# Side-chain replacements in a minibinder against a DUF1795 protein

The target is a DUF1795 domain-containing protein from Enterobacterales, possibly a single domain of it. Its site is a sheet rich in valine and threonine, bordered by a helix and loops that carry glutamates. The binder has 73 residues and three helices.

Target sequence: MRQKDKREFMYRMNEGTLDIPAGWRDESVNVFVCPDNSGINLTVTRTPVGNNMAAEDVYEDTAKEFPAGLPGYQEVSRSTTEVDGLPAFRLEYHWKSPEGPMHQMVVLLLKGADLLSFTITSPQQMSKKQTETLLPVITGFRSR

Starting binder: SEEERERRLKILYDFKEMYLESLRKRHPGEKYKERIKELEERLRRIIEAHVDVEITIATLSILAMLAMAAMNQ

A model of the two together, with the target as the first chain:
Amino acid sequence: MRQKDKREFMYRMNEGTLDIPAGWRDESVNVFVCPDNSGINLTVTRTPVGNNMAAEDVYEDTAKEFPAGLPGYQEVSRSTTEVDGLPAFRLEYHWKSPEGPMHQMVVLLLKGADLLSFTITSPQQMSKKQTETLLPVITGFRSR
Amino acid sequence: SEEERERRLKILYDFKEMYLESLRKRHPGEKYKERIKELEERLRRIIEAHVDVEITIATLSILAMLAMAAMNQ
Repeated sequence: MRQKDKREFMYRMNEGTLDIPAGWRDESVNVFVCPDNSGINLTVTRTPVGNNMAAEDVYEDTAKEFPAGLPGYQEVSRSTTEVDGLPAFRLEYHWKSPEGPMHQMVVLLLKGADLLSFTITSPQQMSKKQTETLLPVITGFRSR
Repeated sequence: SEEERERRLKILYDFKEMYLESLRKRHPGEKYKERIKELEERLRRIIEAHVDVEITIATLSILAMLAMAAMNQ
């Protein structure tokens, strides 16, 4: 238990748990696809960040990359918010991907040493009603 | 089909190379070199894991988000 616990962590998934050896990188991503053939999906990514970084600095640095890196970037809005009792940052925009135009709404959440990115993507323009309906799916995130 | 798989691979790898080139230009310092190398390997692994699942739009979103987050240090 003592030495083994330092060398492993329990990974929880819907079907059960895995005892992953310590030091292995968790490069998991989540993808959830709306069943209505709209193409709307939710993805979750996790990026380790440097220690002792303030959330505001992480969000500012990350947000600069969107217009700098995404072809045809056109911002709809941005705002600060709260998720899981922590400061979070919301960004909504369009860009021209290789698969055609995308409309995305992302929420960034610095949780410990990991930057979580919750991204709703649609290949069609989403209405304000659609984005308002979908945002609680993200902002309802709660850590265990 | 194999033709569609090759199309998806080309789209994903072309986007990866475009973004990595953009990052190298915008973050030319030595402190970013290793982080860009780590990102390149992570993006390659994501592409190879997802090419057969026909979720290219979602995979592009994953690649973009990982690339946009990678320079935080």

All structures and outcomes here are computed rather than measured, and real binding may differ. Each round makes replacements in the reference, the best binder so far. Target residues are always marked as such; all others belong to the binder.

## The sheet and its edges

Leu66, in helix 3, rests against target Thr45. Could p.Leu66Ile weaken the interaction?

Unlikely; predicted binding stays similar, and the starting design remains the reference. Ile66 meets the same threonine, suggesting that either hydrophobic shape covers this spot adequately.

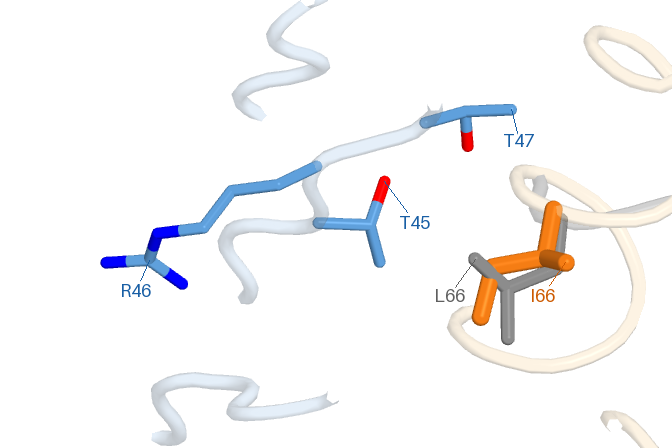
The p.Leu66Ile replacement, with the old side chain gray, the new one orange, and target Thr45, Arg46 and Thr47 blue. These views use one predicted model apiece and draw its polar contacts as dashes; only those that persist from model to model count as bonds in the text.

Arg42, in helix 2, lies against target Glu27 and hydrogen-bonds to the backbone of target Arg46. Ala69, in helix 3, touches target Thr47. Is p.Arg42Lys with p.Ala69Leu a gain, a loss or a wash?

A predicted wash, so neither is kept. Lys42 forms a salt bridge with target Glu27, while Leu69 reaches target Thr47, Thr62 and Leu115. However, Arg45 loses its own bridge to that glutamate and some packing disappears elsewhere, so the effects may cancel.

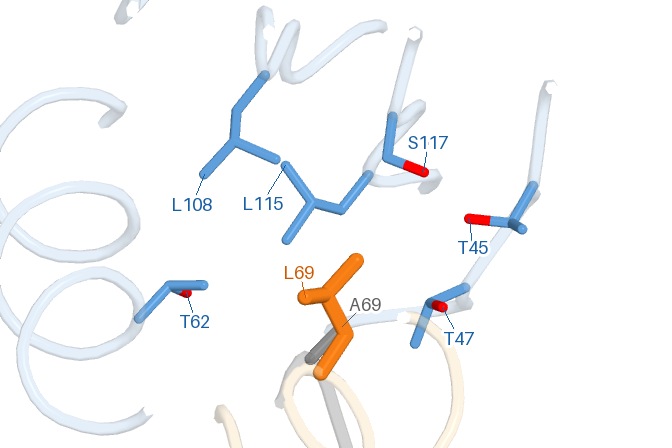
The p.Ala69Leu replacement among target Thr47, Thr62 and Leu115.

Arg42 therefore still sits against target Glu27 and Arg46. How would binding shift with p.Arg42Asp?

It is expected to weaken, and arginine stays. The variant cannot be placed reliably on the target, so its contacts are unknown. Repulsion between aspartate and target Glu27 is plausible, and fits the tolerance of positively charged lysine here.

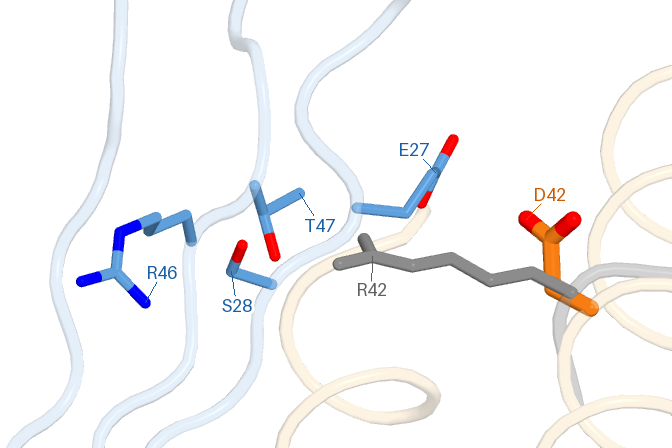
The p.Arg42Asp replacement beside target Glu27 and Arg46.

Ala58, early in helix 3, only grazes target Val31, Asn41 and Thr43. How does p.Ala58Pro rate as a modification?

Beneficial, by prediction, and it enters the reference. Pro58 settles against target Val31 and Asn41, although Ile57 loses touch with target Pro123. The ring probably fills space that alanine leaves open. Proline is also generally accepted in a helix's first turn, where its missing amide hydrogen costs little.

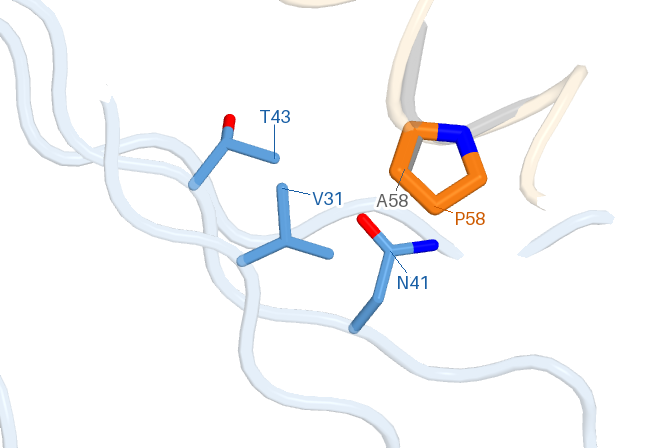
The p.Ala58Pro replacement with target Val31, Asn41 and Thr43.

## The tail and the rim

Gln73, the binder's terminal residue, brushes target Thr47, Pro48 and Val49. Does p.Gln73Asn leave binding better or worse?

Neither; modelled binding looks about equal, and Gln73 remains. Asn73 contacts target Val49, and Ser61 gains a hydrogen bond to target Thr43. Chain ends are often mobile, which may limit the value of packing here.

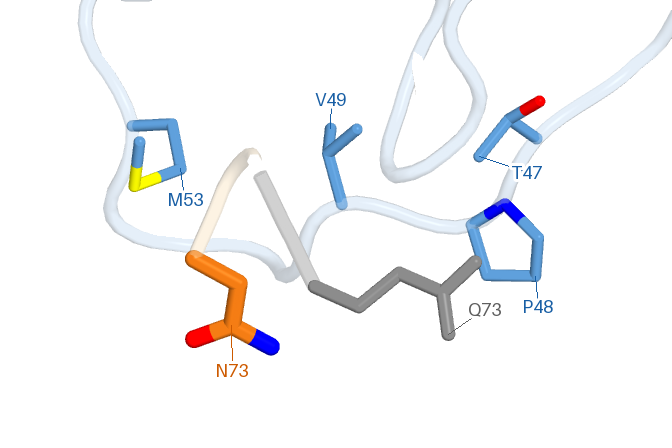
The p.Gln73Asn replacement near target Thr47, Pro48 and Val49.

Its neighbour Asn72 touches target Val49 and hydrogen-bonds to target Thr62. Does p.Asn72His outperform the reference?

No, they are predicted to perform alike, and the reference stands. His72 spreads across target Val49, Met53, Val58 and Asp61 but lacks the hydrogen bond. Broader packing may simply offset the lost polar contact.

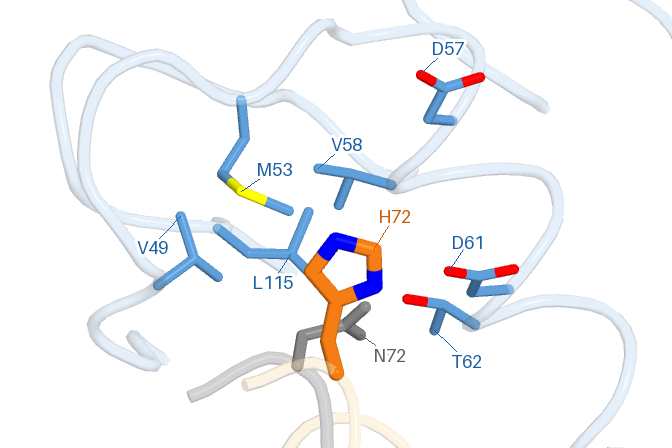
The p.Asn72His replacement among target Val49, Met53, Val58, Asp61 and Thr62.

His27, in the loop after helix 1, hydrogen-bonds to target Glu65. Could p.His27Tyr weaken the interaction?

Probably not; computed binding is similar, and the replacement is set aside. Tyr27 preserves the bond, so either side chain seems able to serve as donor. Tyr19 adds hydrogen bonds to the side chain and backbone of target Glu65, without evident benefit.

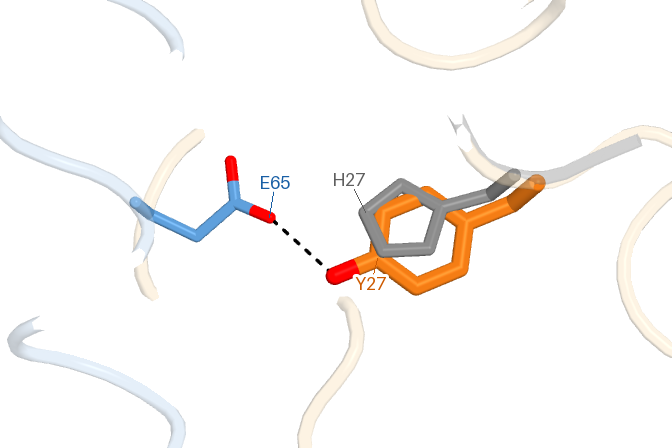
The p.His27Tyr replacement beside target Glu65.

Arg45, in helix 2, forms a salt bridge with target Glu27 but lies near the like charge of target Arg25. Ile55, in the loop before helix 3, contacts target Val31. Does p.Arg45Asn with p.Ile55Phe bring a gain, a loss or neither?

Neither, in the prediction, and the pair is dropped. Asn45 scarcely reaches target Glu27, Phe55 meets target Val33 instead, and Tyr19 bonds to the backbone of target Glu65. Removing arginine may cancel an attraction and a repulsion together, while phenylalanine trades one valine for another.

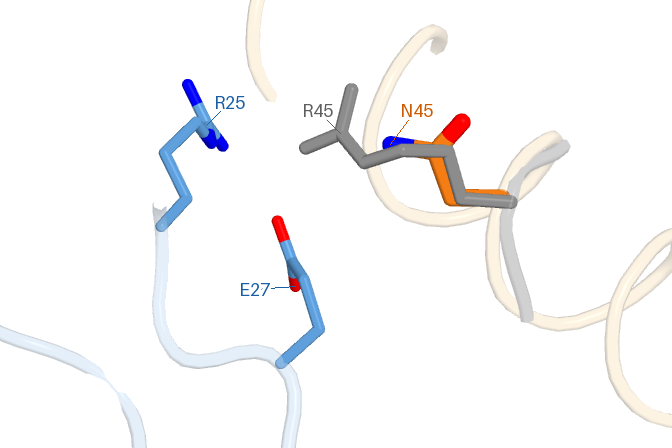
The p.Arg45Asn replacement with target Arg25 and Glu27.

## Helix 3 and the residues leading into it

Ala69 offers only a methyl group to target Thr47. How would binding respond to p.Ala69Trp?

It is not expected to shift, so alanine stays. Trp69 covers target Thr47, Val49, Val58 and Leu115, while Asn72 exchanges target Val49 for target Asp61. There appears to be room for bulk, but the ring partly takes over a contact the binder already makes.

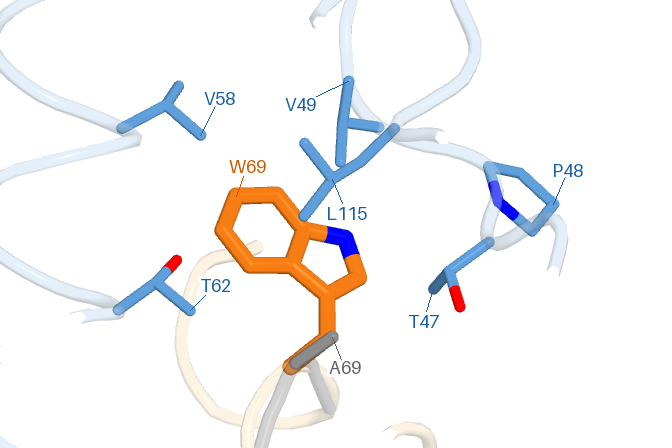
The p.Ala69Trp replacement among target Thr47, Val49, Val58 and Leu115.

Leu60, in helix 3, nestles against target Pro98, Glu99 and Met102. How should p.Leu60Asn be rated?

Very harmful to predicted binding, so leucine is retained. The binder shifts, with Asn60 hydrogen-bonding to target Asn41 and, through its backbone, to target Glu99, while touching target Met102 and Thr121. His27, Ile55 and Thr56 lose contacts, though others form. The new polar bonds probably cannot repay the loss of leucine's hydrophobic fit and the cost of stripping water from an amide.

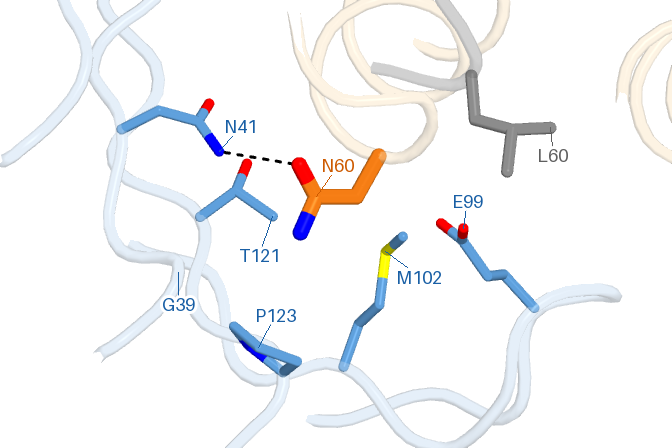
The p.Leu60Asn replacement near target Asn41, Glu99, Met102 and Thr121, with the old binder laid onto the new pose.

Ile46, in helix 2, touches target Val29, and loop residue Ile55 touches target Val31. Is binding better or worse with p.Ile46Val and p.Ile55Val together?

Neither; it is modelled as about equal, and the reference is unchanged. Both shorter side chains lose steady contact with the target, while Met65 picks up target Ser117. These isoleucine contacts seem to contribute little.

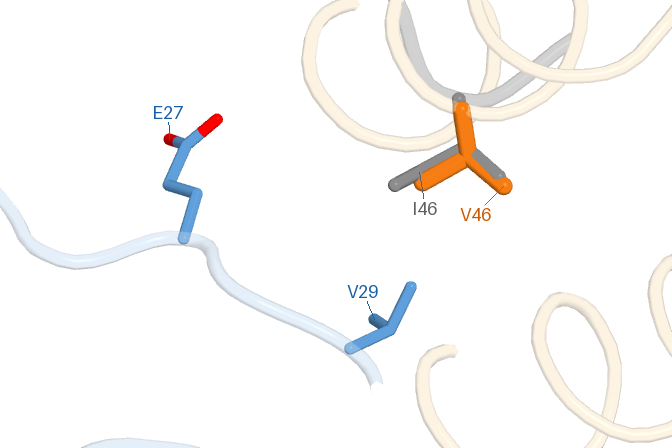
The p.Ile46Val replacement near target Glu27 and Val29.

Val53, in the loop before helix 3, makes no lasting target contact. Does p.Val53Arg outperform the reference?

Yes, by a large predicted margin, and it becomes the new reference. Arg53 has no steady partner either. Ser61 switches a hydrogen bond from target Thr121 to target Thr43, and Asn72 gains a backbone-to-backbone bond with target Gly50. These contacts do not explain so large a gain. Longer-range attraction to the target's acidic residues is one possibility.

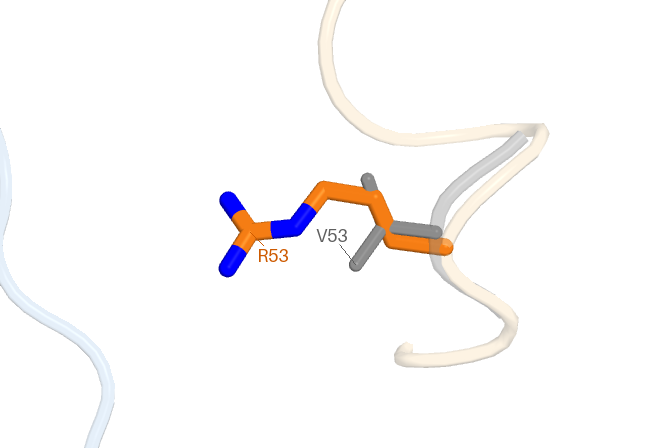
The p.Val53Arg replacement, with no target residue close enough to draw.

Ala69 still rests on target Thr47. Could p.Ala69Thr weaken the interaction?

Unlikely; expected binding is similar, and alanine is kept. Thr69 hydrogen-bonds to target Thr47 and touches target Leu115, while Asn72 loses its bond to target Gly50. With the leucine and tryptophan variants, this suggests a permissive position.

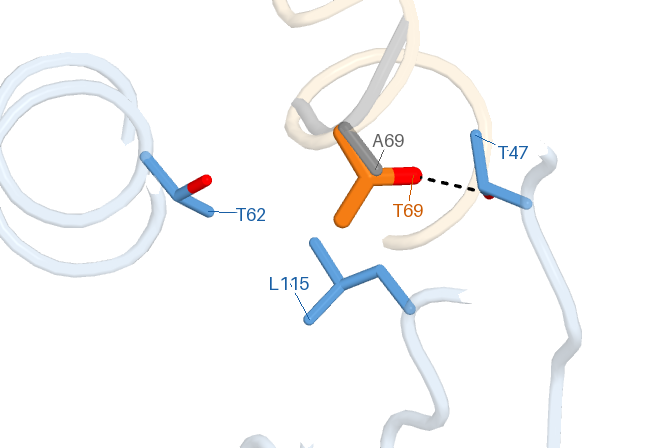
The p.Ala69Thr replacement with target Thr47, Thr62 and Leu115.

Ser61, in helix 3, hydrogen-bonds to target Thr43 and Gln104 on the sheet. Is p.Ser61Leu a gain, a loss or a wash?

A large predicted loss, so serine stays. The binder moves, and Leu61 lies against target Leu70 and Trp95 instead. New contacts form elsewhere, but Arg7 loses its salt bridge to target Glu99 and Met18 leaves target Pro71. Leucine cannot make serine's side-chain hydrogen bonds and is probably too large for this polar niche.

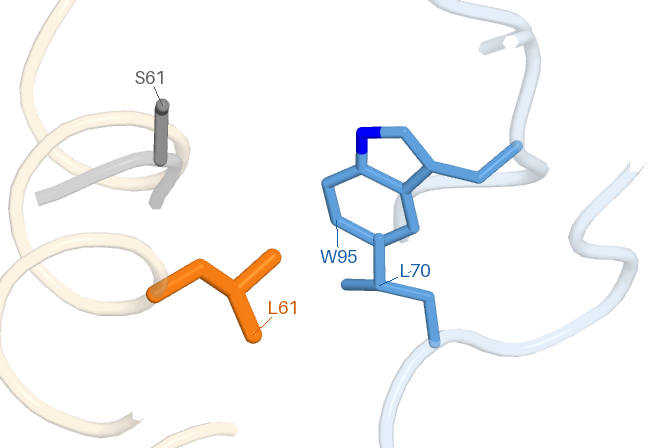
The p.Ser61Leu replacement beside target Leu70 and Trp95, with the old binder overlaid on the new pose.

## The flanking loops and tail

Ala70, late in helix 3, has no consistent target contact. Asn72 touches target Val49 and bonds to target Thr62 and Gly50. How would binding shift with p.Ala70Ile and p.Asn72Ser?

It is predicted to stay level, and neither is adopted. Ile70 only skims target Glu65, and Ser72 keeps just the backbone bond to target Gly50. Met71 now meets target Glu65, and Ser61 trades target Thr43 for target Thr121. The asparagine side chain appears dispensable in this setting.

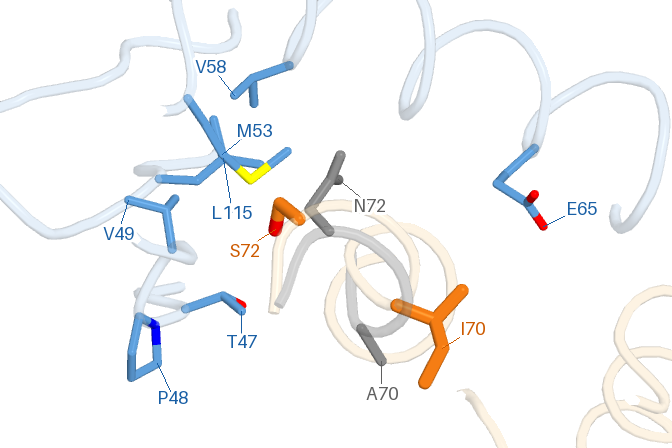
The p.Asn72Ser and p.Ala70Ile replacements near target Thr47, Val49 and Glu65.

His27 hydrogen-bonds to target Glu65, while Ile55 leans on target Val31. How does p.His27Tyr with p.Ile55Asp rate?

Beneficial in the prediction, and both join the reference. Tyr27 keeps the bond, Asp55 has no stable target contact, Tyr19 gains two hydrogen bonds to target Glu65, and Ile11 meets target Glu99. Tyr27 alone gives the same Tyr19 bonds without benefit on an earlier reference, so those bonds are an incomplete explanation. Asp55 may suit an exposed position just before a helix, but it is not tested alone, and the credit belongs to the pair.

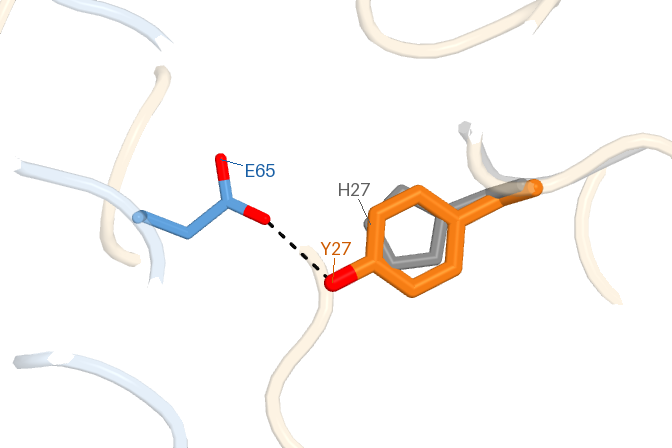
The p.His27Tyr replacement with target Glu65.

In this reference, Arg53 lies against target Val31, and Asn72 touches target Val49 and bonds to target Thr62. Do p.Arg53Glu and p.Asn72Ser leave binding better or worse?

Far worse, as computed, and both are rejected. The binder repositions, leaving Glu53 without a steady partner and Ser72 against target Thr47. Despite some new contacts, Thr56 loses its hold on target Glu99 and Tyr19 its bond to the backbone of target Glu65. Ser72 is tolerated in another pairing, which makes the charge reversal a plausible cause, but this round cannot separate the two.

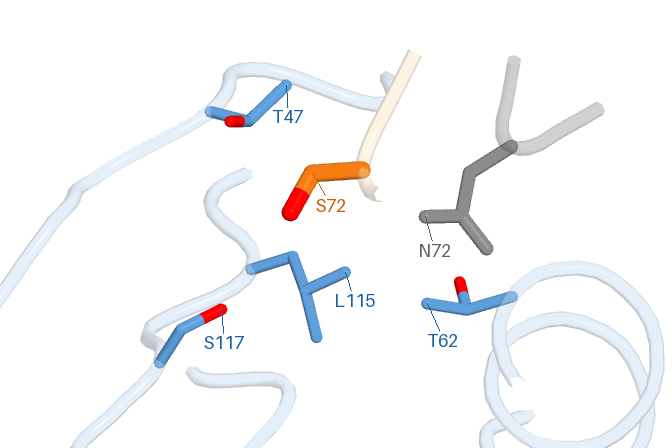
The p.Asn72Ser replacement near target Thr47 and Thr62, with the old binder superimposed on the new pose.

## The whole interface

The best design overall carries p.His27Tyr, p.Val53Arg, p.Ile55Asp and p.Ala58Pro. It is predicted to bind far better than the start, with a confidently modelled interface.

Final binder: SEEERERRLKILYDFKEMYLESLRKRYPGEKYKERIKELEERLRRIIEAHVDREDTIPTLSILAMLAMAAMNQ

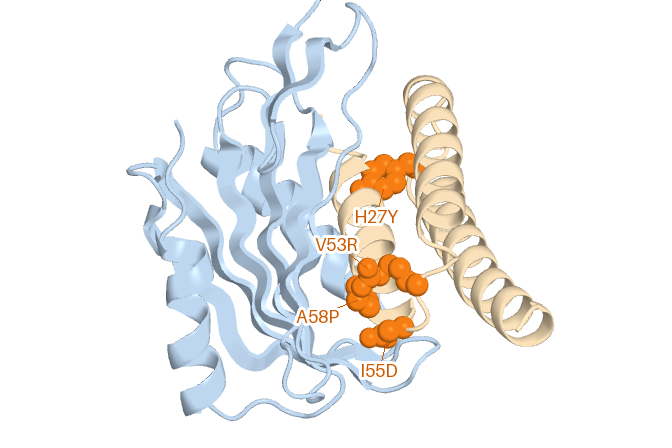
The final complex, with the target pale blue, the binder pale orange, and side chains that differ from the start as orange spheres.

The predictions favor a binder that lays helix 3 across the target's sheet, with proline at 58, hydrophobic leucine at 60 and small, hydrogen-bonding serine at 61. Ile57, Ile62, Met65 and Met68 complete that face, although no round varies them. Around it, the target's glutamates find positive or hydrogen-bonding partners: Arg7 and Thr56 for target Glu99; Tyr19, Arg26 and Tyr27 for target Glu65; and Arg42 and Arg45 for target Glu27.

In the loops, the predictions favor arginine at 53 and the combination of Tyr27 with Asp55, for reasons the contacts only partly reveal. Extra bulk at 69 or 72 adds contacts without improving expected binding. The changes they disfavor are aspartate at 42, polar asparagine at 60, bulky leucine at 61, and glutamate at 53 combined with serine at 72.